# Substitutions in a minibinder against the HrpB C-terminal domain protein

The target is a bacterial ATP-dependent RNA helicase HrpB C-terminal domain-containing protein, or possibly one domain of it.

Target sequence: MPAALRRLLDWRQAARLDELAPERLPVPSGSRIRLDYSDPAAPVLAVKLQETFGWQDAPRIADGRVPVLLHLLSPAGRPVAVTADLASFWRTGYPQVRAELRGRYPRHPWPEDPASAEPTRRASPRRR

Starting binder sequence: MAAFVRFIRMKFDKKELEKLLKAIMERRRKREKSSEEQEDEDNLILRVMAQILLEEEYERRNRQ

Predicted starting complex, target first:
Amino acid sequence: MPAALRRLLDWRQAARLDELAPERLPVPSGSRIRLDYSDPAAPVLAVKLQETFGWQDAPRIADGRVPVLLHLLSPAGRPVAVTADLASFWRTGYPQVRAELRGRYPRHPWPEDPASAEPTRRASPRRR
Amino acid sequence: MAAFVRFIRMKFDKKELEKLLKAIMERRRKREKSSEEQEDEDNLILRVMAQILLEEEYERRNRQ
């Protein structure tokens, strides 16, 4: 049975670790999403694209030294793009994603300027 | 950040950290089910390893 690492960190070290390598990050929609450290050299944040509207750049960890690798997902949770440079993706990749997915997800918002748009967690409900 | 990683390196024997990481990777390779408690411990180890690796990369890039 491996030694419990938790017992070896005092409260100051644990707090510092939370600052440097947080367990979760807040996204513009208000969700707090778990970071995936399965590859410790490249932490991943998997998040639905519409929950990121309003972000200018990928969030950073390690005292701002490392941008997280974004796995951007469709409303159904399928992979759409992988980027650590969200500003570049907004300029060069998002227009094509918008064109492709507006038809498949018509009840979700697809703003022309996602960096200035309000985020959302879900589609608008259908009404009669 | 350098001070935190130096403290961790002093507190944890390199062989012990390697054993912990190997155990995590072995459980994941076997696709064993794990309790919430085991997942929390594994994630803590991975977060510590992430800071060690990120600091090593930073030091390498800033070496004179």
């Amino acid at each position: 049975m491996p030694a419990a690492l938790r017992r070896l960190l005092d409260w100051r070290q644990a707090a510092r670790l939370d600052e440097l390598a947080p367990e979760r990050l807040p996204v513009p929609s208000g969700s707090r999403i778990r970071l995936d450290y399965s590859d410790p050299a490249a932490p991943v944040l998997a998040v639905k694209l519409q929950e990121t509207f309003g972000w200018q750049d990928a969030p950073r960890i390690a005292d701002g030294r490392v941008p997280v690798l974004l796995h951007l997902l469709s409303p159904a949770g399928r992979p759409v793009a992988v980027t650590a440079d969200l500003a570049s993706f907004w300029r060069t990749g998002y227009p094509q994603v918008r064109a492709e997915l507006r038809g498949r997800y018509p009840r979700h918002p697809w703003p022309e300027d996602p960096a200035s748009a309000e985020p959302t967690r879900r589609a608008s409900p259908r009404r009669r | 950040m350098a001070a935190f990683v130096r403290f961790i390196r002093m507190k944890f024997d390199k062989k012990e950290l390697e054993k912990l990481l190997k155990a995590i990777m072995e459980r994941r390779r076997k696709r064993e089910k794990s309790s919430e408690e085991q997942e929390d411990e594994d994630n803590l180890i991975l977060r510590v390893m992430a800071q060690i690796l990120l600091e090593e990369e930073y030091e390498r890039r800033n070496r004179q």

Every structure and binding outcome described here comes from computation, not from experiment.

1. What does p.Leu20Phe, in the binder's second helix, do to the starting design? The predicted effect is neutral. Leucine and phenylalanine both rest against target Pro2, and the larger ring finds no additional partner. The starting design remains the running best.

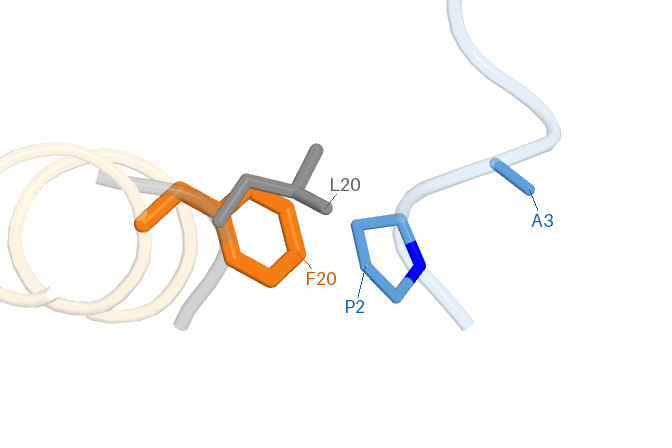
The p.Leu20Phe site beside target Pro2 and Ala3, with the old side chain gray, the new one orange and target residues blue. Each close-up shows one of several predicted models, with close polar atoms joined by dashes; the text follows the consensus of the predictions, so the two can differ.

2. How does p.Arg47Met fare in the third helix? It underperforms in silico and is dropped. Binder Arg47 forms a salt bridge with target Asp18, hydrogen-bonds to the backbone of Ala21, and lies against Leu17, Ala21, Glu23 and Tyr37. The variant has no reliable pose, but methionine's inability to supply that charge or hydrogen bond is a likely cause.

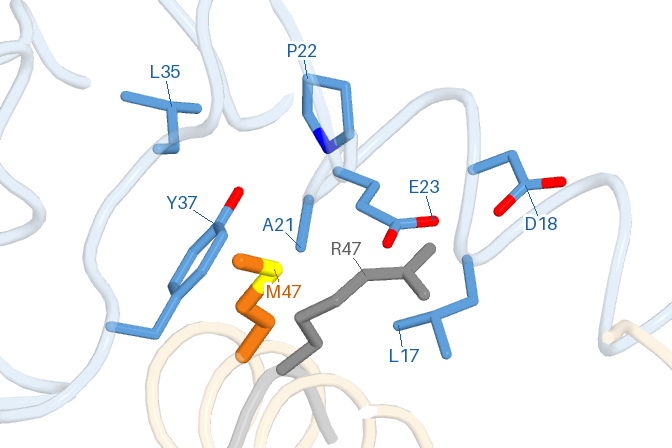
The p.Arg47Met variant laid onto the earlier pose, near target Leu17, Asp18, Ala21, Glu23 and Tyr37.

3. What about p.Leu46Glu, one position earlier? This substitution is expected to hurt, so the starting design stays. Binder Leu46 sits against target Tyr37, whereas the glutamate variant cannot be placed with confidence. A charged carboxylate is probably a poor replacement for a hydrophobic side chain beside that aromatic ring.

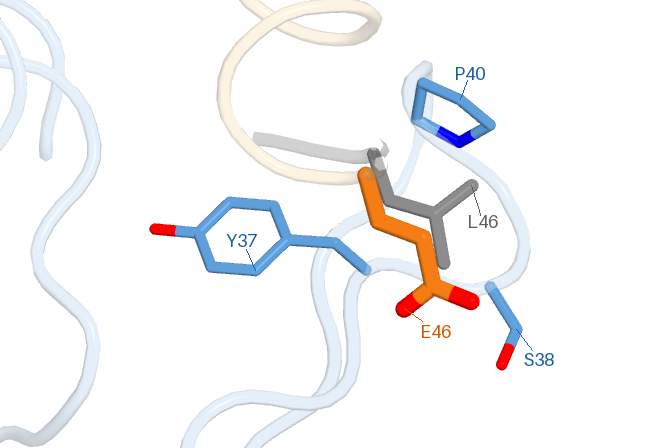
The p.Leu46Glu site with target Tyr37, Ser38 and Pro40.

4. Does p.Asp40Glu, also in the third helix, make a difference? Its predicted effect is positive, and the variant becomes the running best. Both acids only graze target Arg6, so the contacts do not explain the gain. Glutamate's longer reach and greater preference for helices may contribute.

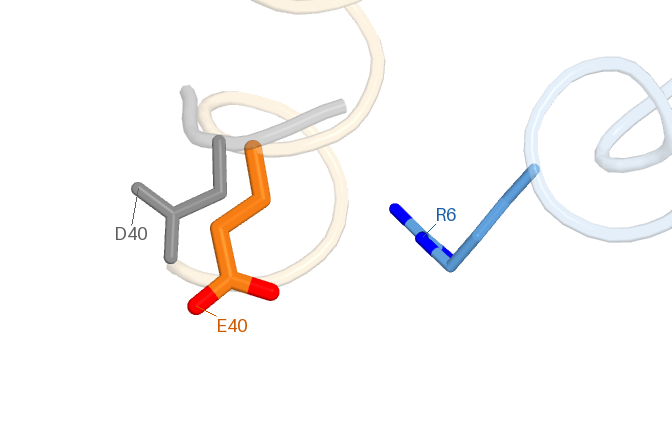
The p.Asp40Glu site with target Arg6.

5. What happens when p.Phe12Tyr, in the loop after the first helix, joins p.Gln51Trp in the third? The pair underperforms in silico and is set aside. Binder Tyr12 keeps phenylalanine's contacts with target Leu5 and Leu8. Binder Gln51 touches target Leu20 and Ala21 and hydrogen-bonds to the Leu20 backbone; tryptophan gives up that bond and lies against Arg16, Leu17 and Leu20. Binder Phe4 gains target Leu9, but binder Arg47 loses a salt bridge to target Glu23, and binder Tyr58 leaves target Arg65. The bulky indole may shift the fit, though neither substitution is tested alone.

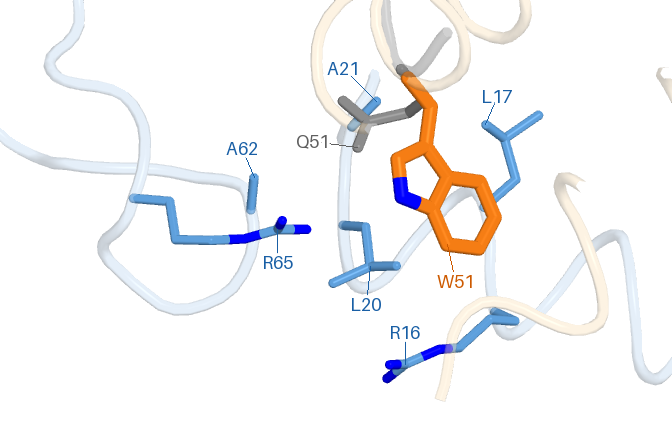
The p.Gln51Trp site with target Arg16, Leu17, Leu20, Ala21, Ala62 and Arg65.

6. How do p.Phe4Ser and p.Phe7Tyr act together in the first helix? The predicted effect is strongly negative, and neither is kept. In the running best, binder Phe4 covers target Gln13, Leu17 and Leu20, while binder Phe7 also meets Gln13. The variant yields no dependable pose. Little serine plausibly leaves the two leucines uncovered, but the hydroxyl added at position 7 could share the blame.

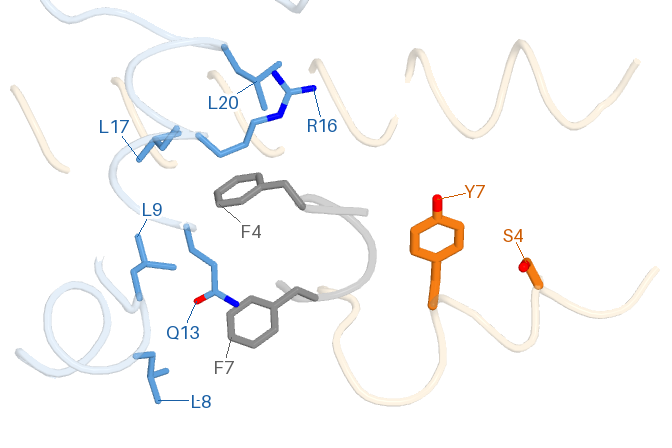
The p.Phe4Ser and p.Phe7Tyr variant laid onto the earlier pose, near target Leu9, Gln13, Leu17 and Leu20.

7. What follows from pairing p.Glu41Ile with p.Leu53Met along the third helix? They are expected to hurt greatly, leaving the running best unchanged. Binder Glu41 touches target Ala3 and forms a salt bridge with Arg6, and binder Leu53 rests on target Pro40 and Ala41. Isoleucine cannot make that bridge, and methionine is more flexible than leucine. Either could matter, and the variant's placement is too uncertain to tell.

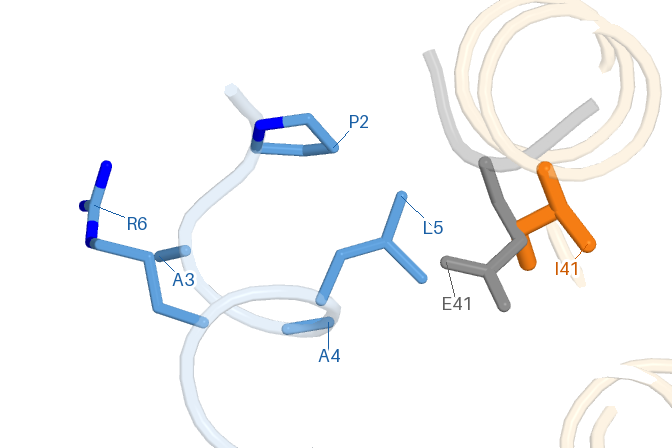
The p.Glu41Ile site with target Pro2, Ala3, Ala4, Leu5 and Arg6.

8. What does p.Met25Gln do in the second helix? It outperforms the running best in silico and is carried forward with Glu40. Methionine simply leans on target Ser38, whereas glutamine hydrogen-bonds to its backbone. Binder Leu46 also gains contact with Ser38. An amide seems to suit this target loop, where a backbone group is available as a partner.

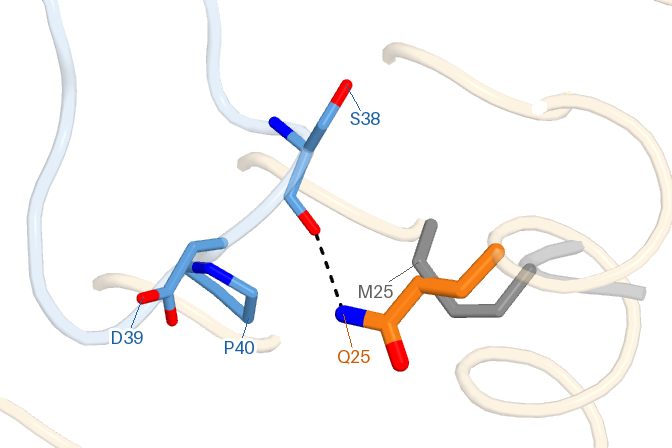
The p.Met25Gln site with target Ser38, Asp39 and Pro40.

9. How does the third helix respond to p.Leu46Ser? The predicted effect is large and negative, so leucine stays. Binder Leu46 now spans target Tyr37 and Ser38, and no trustworthy pose emerges with serine. Since glutamate also does poorly here, the shared problem is probably the loss of hydrophobic bulk, beyond any effect of charge.

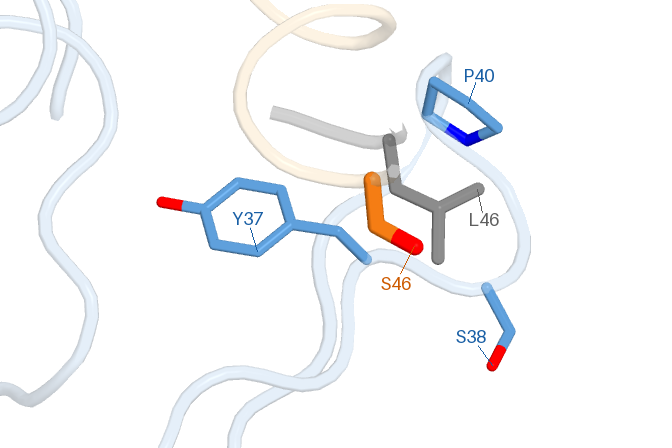
The p.Leu46Ser site with target Tyr37, Ser38 and Pro40.

10. Does p.Arg28Lys in the second helix alter the outlook? It performs about equally in silico and is not adopted. Binder Arg28 hydrogen-bonds to target Ser38, which lysine hardly reaches. Meanwhile, binder Asn43 gains a hydrogen bond to target Glu23, and binder Phe12 loses contact with target Met1. These changes may offset one another.

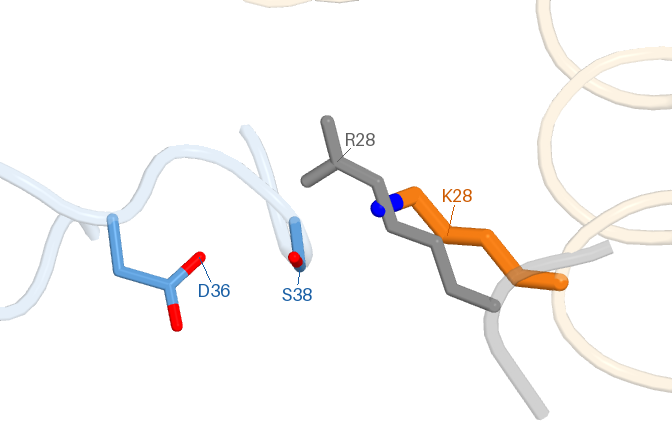
The p.Arg28Lys site with target Asp36 and Ser38.

11. What comes of p.Phe4Leu in the first helix together with p.Glu16Leu in the second? The combination is expected to hurt and is discarded. Binder Leu4 retains target Gln13 and Leu17 but misses Leu20. Binder Glu16 touches target Met1, while its replacement has no lasting partner. Binder Val48 gains target Leu5, yet binder Phe12 loses target Met1, and binder Glu37 loses its salt bridge to target Arg6. Shorter reach at position 4 is one possible explanation among several.

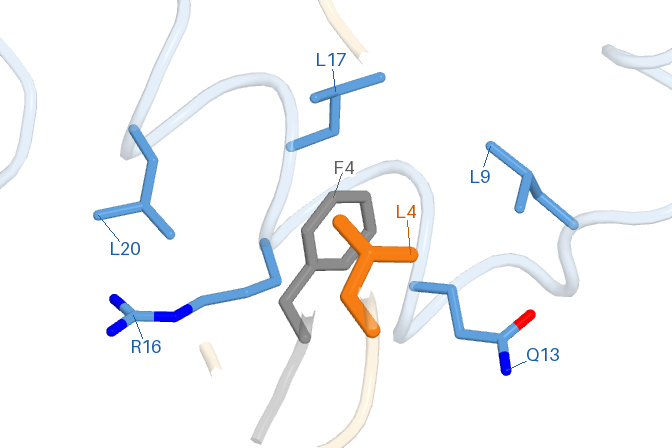
The p.Phe4Leu site with target Leu9, Gln13, Arg16, Leu17 and Leu20.

12. How does p.Ile8Leu fare in the first helix? No appreciable change is predicted, and the running best stands. Both isomers just brush target Leu9. Binder Phe4 picks up target Arg16, and binder Phe7 and Phe12 pick up target Leu9, while Phe12 leaves target Met1. Added contacts do not always mean a better design.

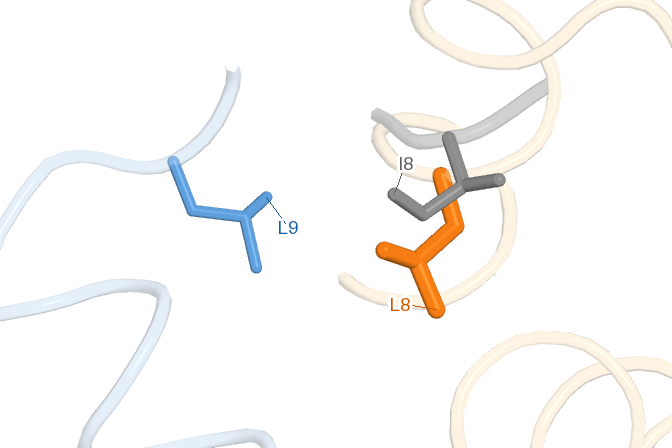
The p.Ile8Leu site with target Leu9.

13. What is the effect of p.Phe4Glu in the first helix plus p.Glu37Tyr in the third? The variant underperforms by a wide margin in silico and goes no further. Its pose is unresolved, so the old contacts are the only guide. A charge replaces the ring that covers target Gln13, Leu17 and Leu20, and tyrosine cannot reproduce the salt bridge from binder Glu37 to target Arg6. Both changes could be costly.

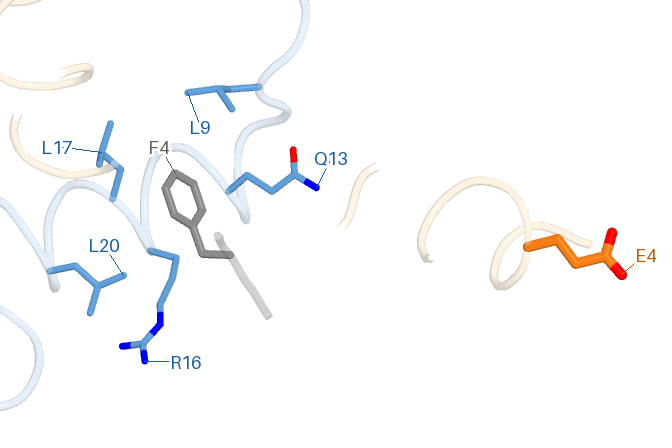
The p.Phe4Glu substitution laid onto the earlier pose, near target Gln13, Arg16, Leu17 and Leu20.

14. What do the third-helix neighbors p.Glu40Asp and p.Glu41Ile do together? Their predicted effect is negative, so both glutamates remain. Binder position 40 still only skims target Arg6. Binder Ile41 lies against target Pro2 and Arg6 in place of glutamate's salt bridge to Arg6, and binder Arg47 loses its bridge to target Glu23. Lost charge pairing may matter, but the variant also reverses the favorable substitution of trial 4, so isoleucine cannot be singled out.

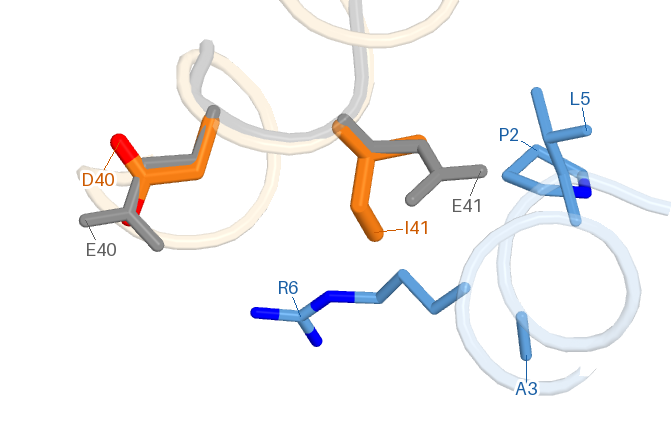
The p.Glu40Asp and p.Glu41Ile sites with target Pro2, Ala3, Leu5 and Arg6.

15. What happens with p.Leu44Phe and p.Gln51Leu, both in the third helix? They are expected to help greatly, and both enter the running best. Binder Phe44 keeps leucine's contacts with target Leu5 and Arg6 and extends to Leu9 and Leu17. Binder Leu51 gives up glutamine's backbone hydrogen bond but retains target Leu20 and Ala21 and adds Leu17. Elsewhere, binder Met1 touches target Asp63 and hydrogen-bonds to it through its own backbone, binder Phe4 gains target Arg16, and binder Phe12 loses target Met1. Fuller coverage of the target's leucine-rich surface probably explains the gain, with credit belonging to the pair.

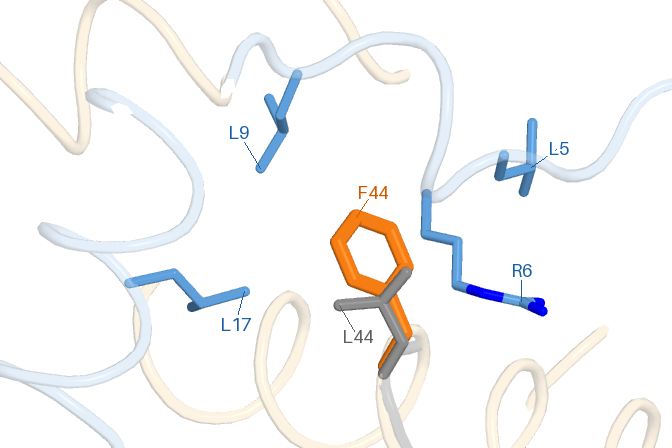
The p.Leu44Phe site with target Leu5, Arg6, Leu9 and Leu17.

16. What does p.Phe7Ile do in the first helix? The predicted result is roughly a tie, and phenylalanine is retained. Binder Phe7 rests on target Leu9 and Gln13, whereas isoleucine scarcely meets Gln13. In possible compensation, binder Ile8 settles against target Leu9, and binder Lys11 hydrogen-bonds to target Gln13 and the Leu8 backbone. Binder Leu51 loses contact with target Leu17.

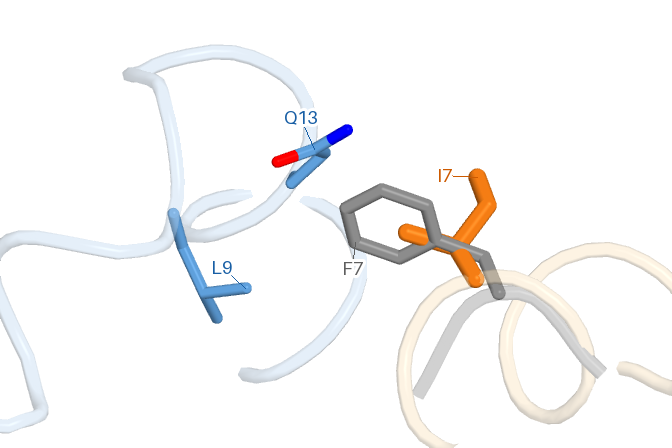
The p.Phe7Ile site with target Leu9 and Gln13.

17. How does p.Ile8Leu fare alongside p.Leu54Ala, which lies in the third helix? The pair outperforms the running best in silico, and both are kept. Binder position 8 still only brushes target Leu9. Binder Ala54 largely gives up leucine's contact with target Val66, and binder Leu51 loses target Leu17, so the contacts do not explain the improvement. Trial 12 hints that alanine contributes, but it tests p.Ile8Leu on an earlier design.

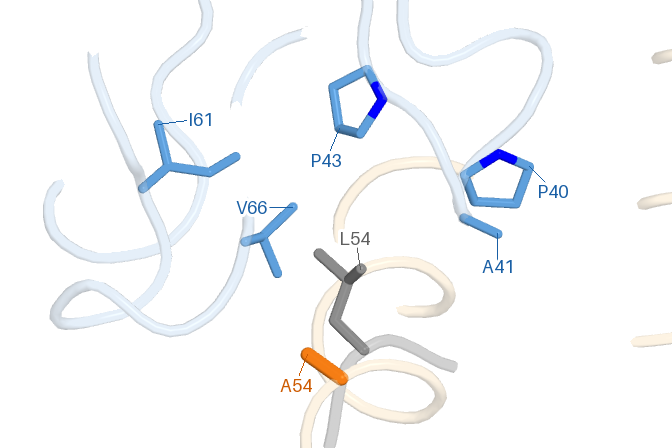
The p.Leu54Ala site with target Pro40, Ala41, Pro43, Ile61 and Val66.

The best design overall carries p.Ile8Leu, p.Met25Gln, p.Asp40Glu, p.Leu44Phe, p.Gln51Leu and p.Leu54Ala. It far outperforms the starting design in silico, and its interface is predicted with confidence.

Final binder sequence: MAAFVRFLRMKFDKKELEKLLKAIQERRRKREKSSEEQEEEDNFILRVMALILAEEEYERRNRQ

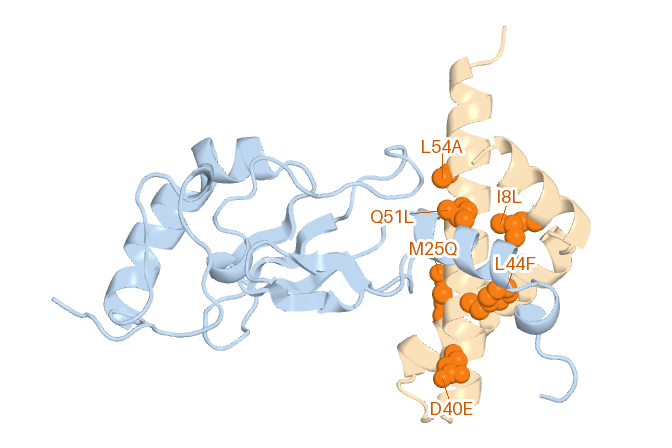
The whole final complex, with the target pale blue, the binder pale orange and side chains that differ from the start as orange spheres.

The predictions favor broad hydrophobic coverage of target Leu5, Leu8, Leu9, Leu17 and Leu20. The binder supplies it with aromatic rings at Phe4, Phe12 and Phe44 and an aliphatic side chain at Leu51, while position 7 accepts phenylalanine or isoleucine. A second patch, around target Tyr37 and Pro40, favors hydrophobic binder Leu46, with Met49, Ala50 and Leu53 alongside it. Binder position 54 can be small, at least together with Leu8.

Around these patches, the predictions favor matched polar partners. Binder Arg47 pairs with target Asp18 and Glu23, and binder Glu40 and Glu41 both pair with target Arg6 in the final model. Binder Gln25 hydrogen-bonds to the backbone of target Ser38, while nearby binder position 28 tolerates arginine or lysine.

The clearest things to avoid are a polar or charged replacement for binder Leu46 and an uncharged methionine in place of Arg47. Paired substitutions argue, less directly, against shrinking or charging Phe4, removing the acid at position 41, or placing tryptophan at position 51.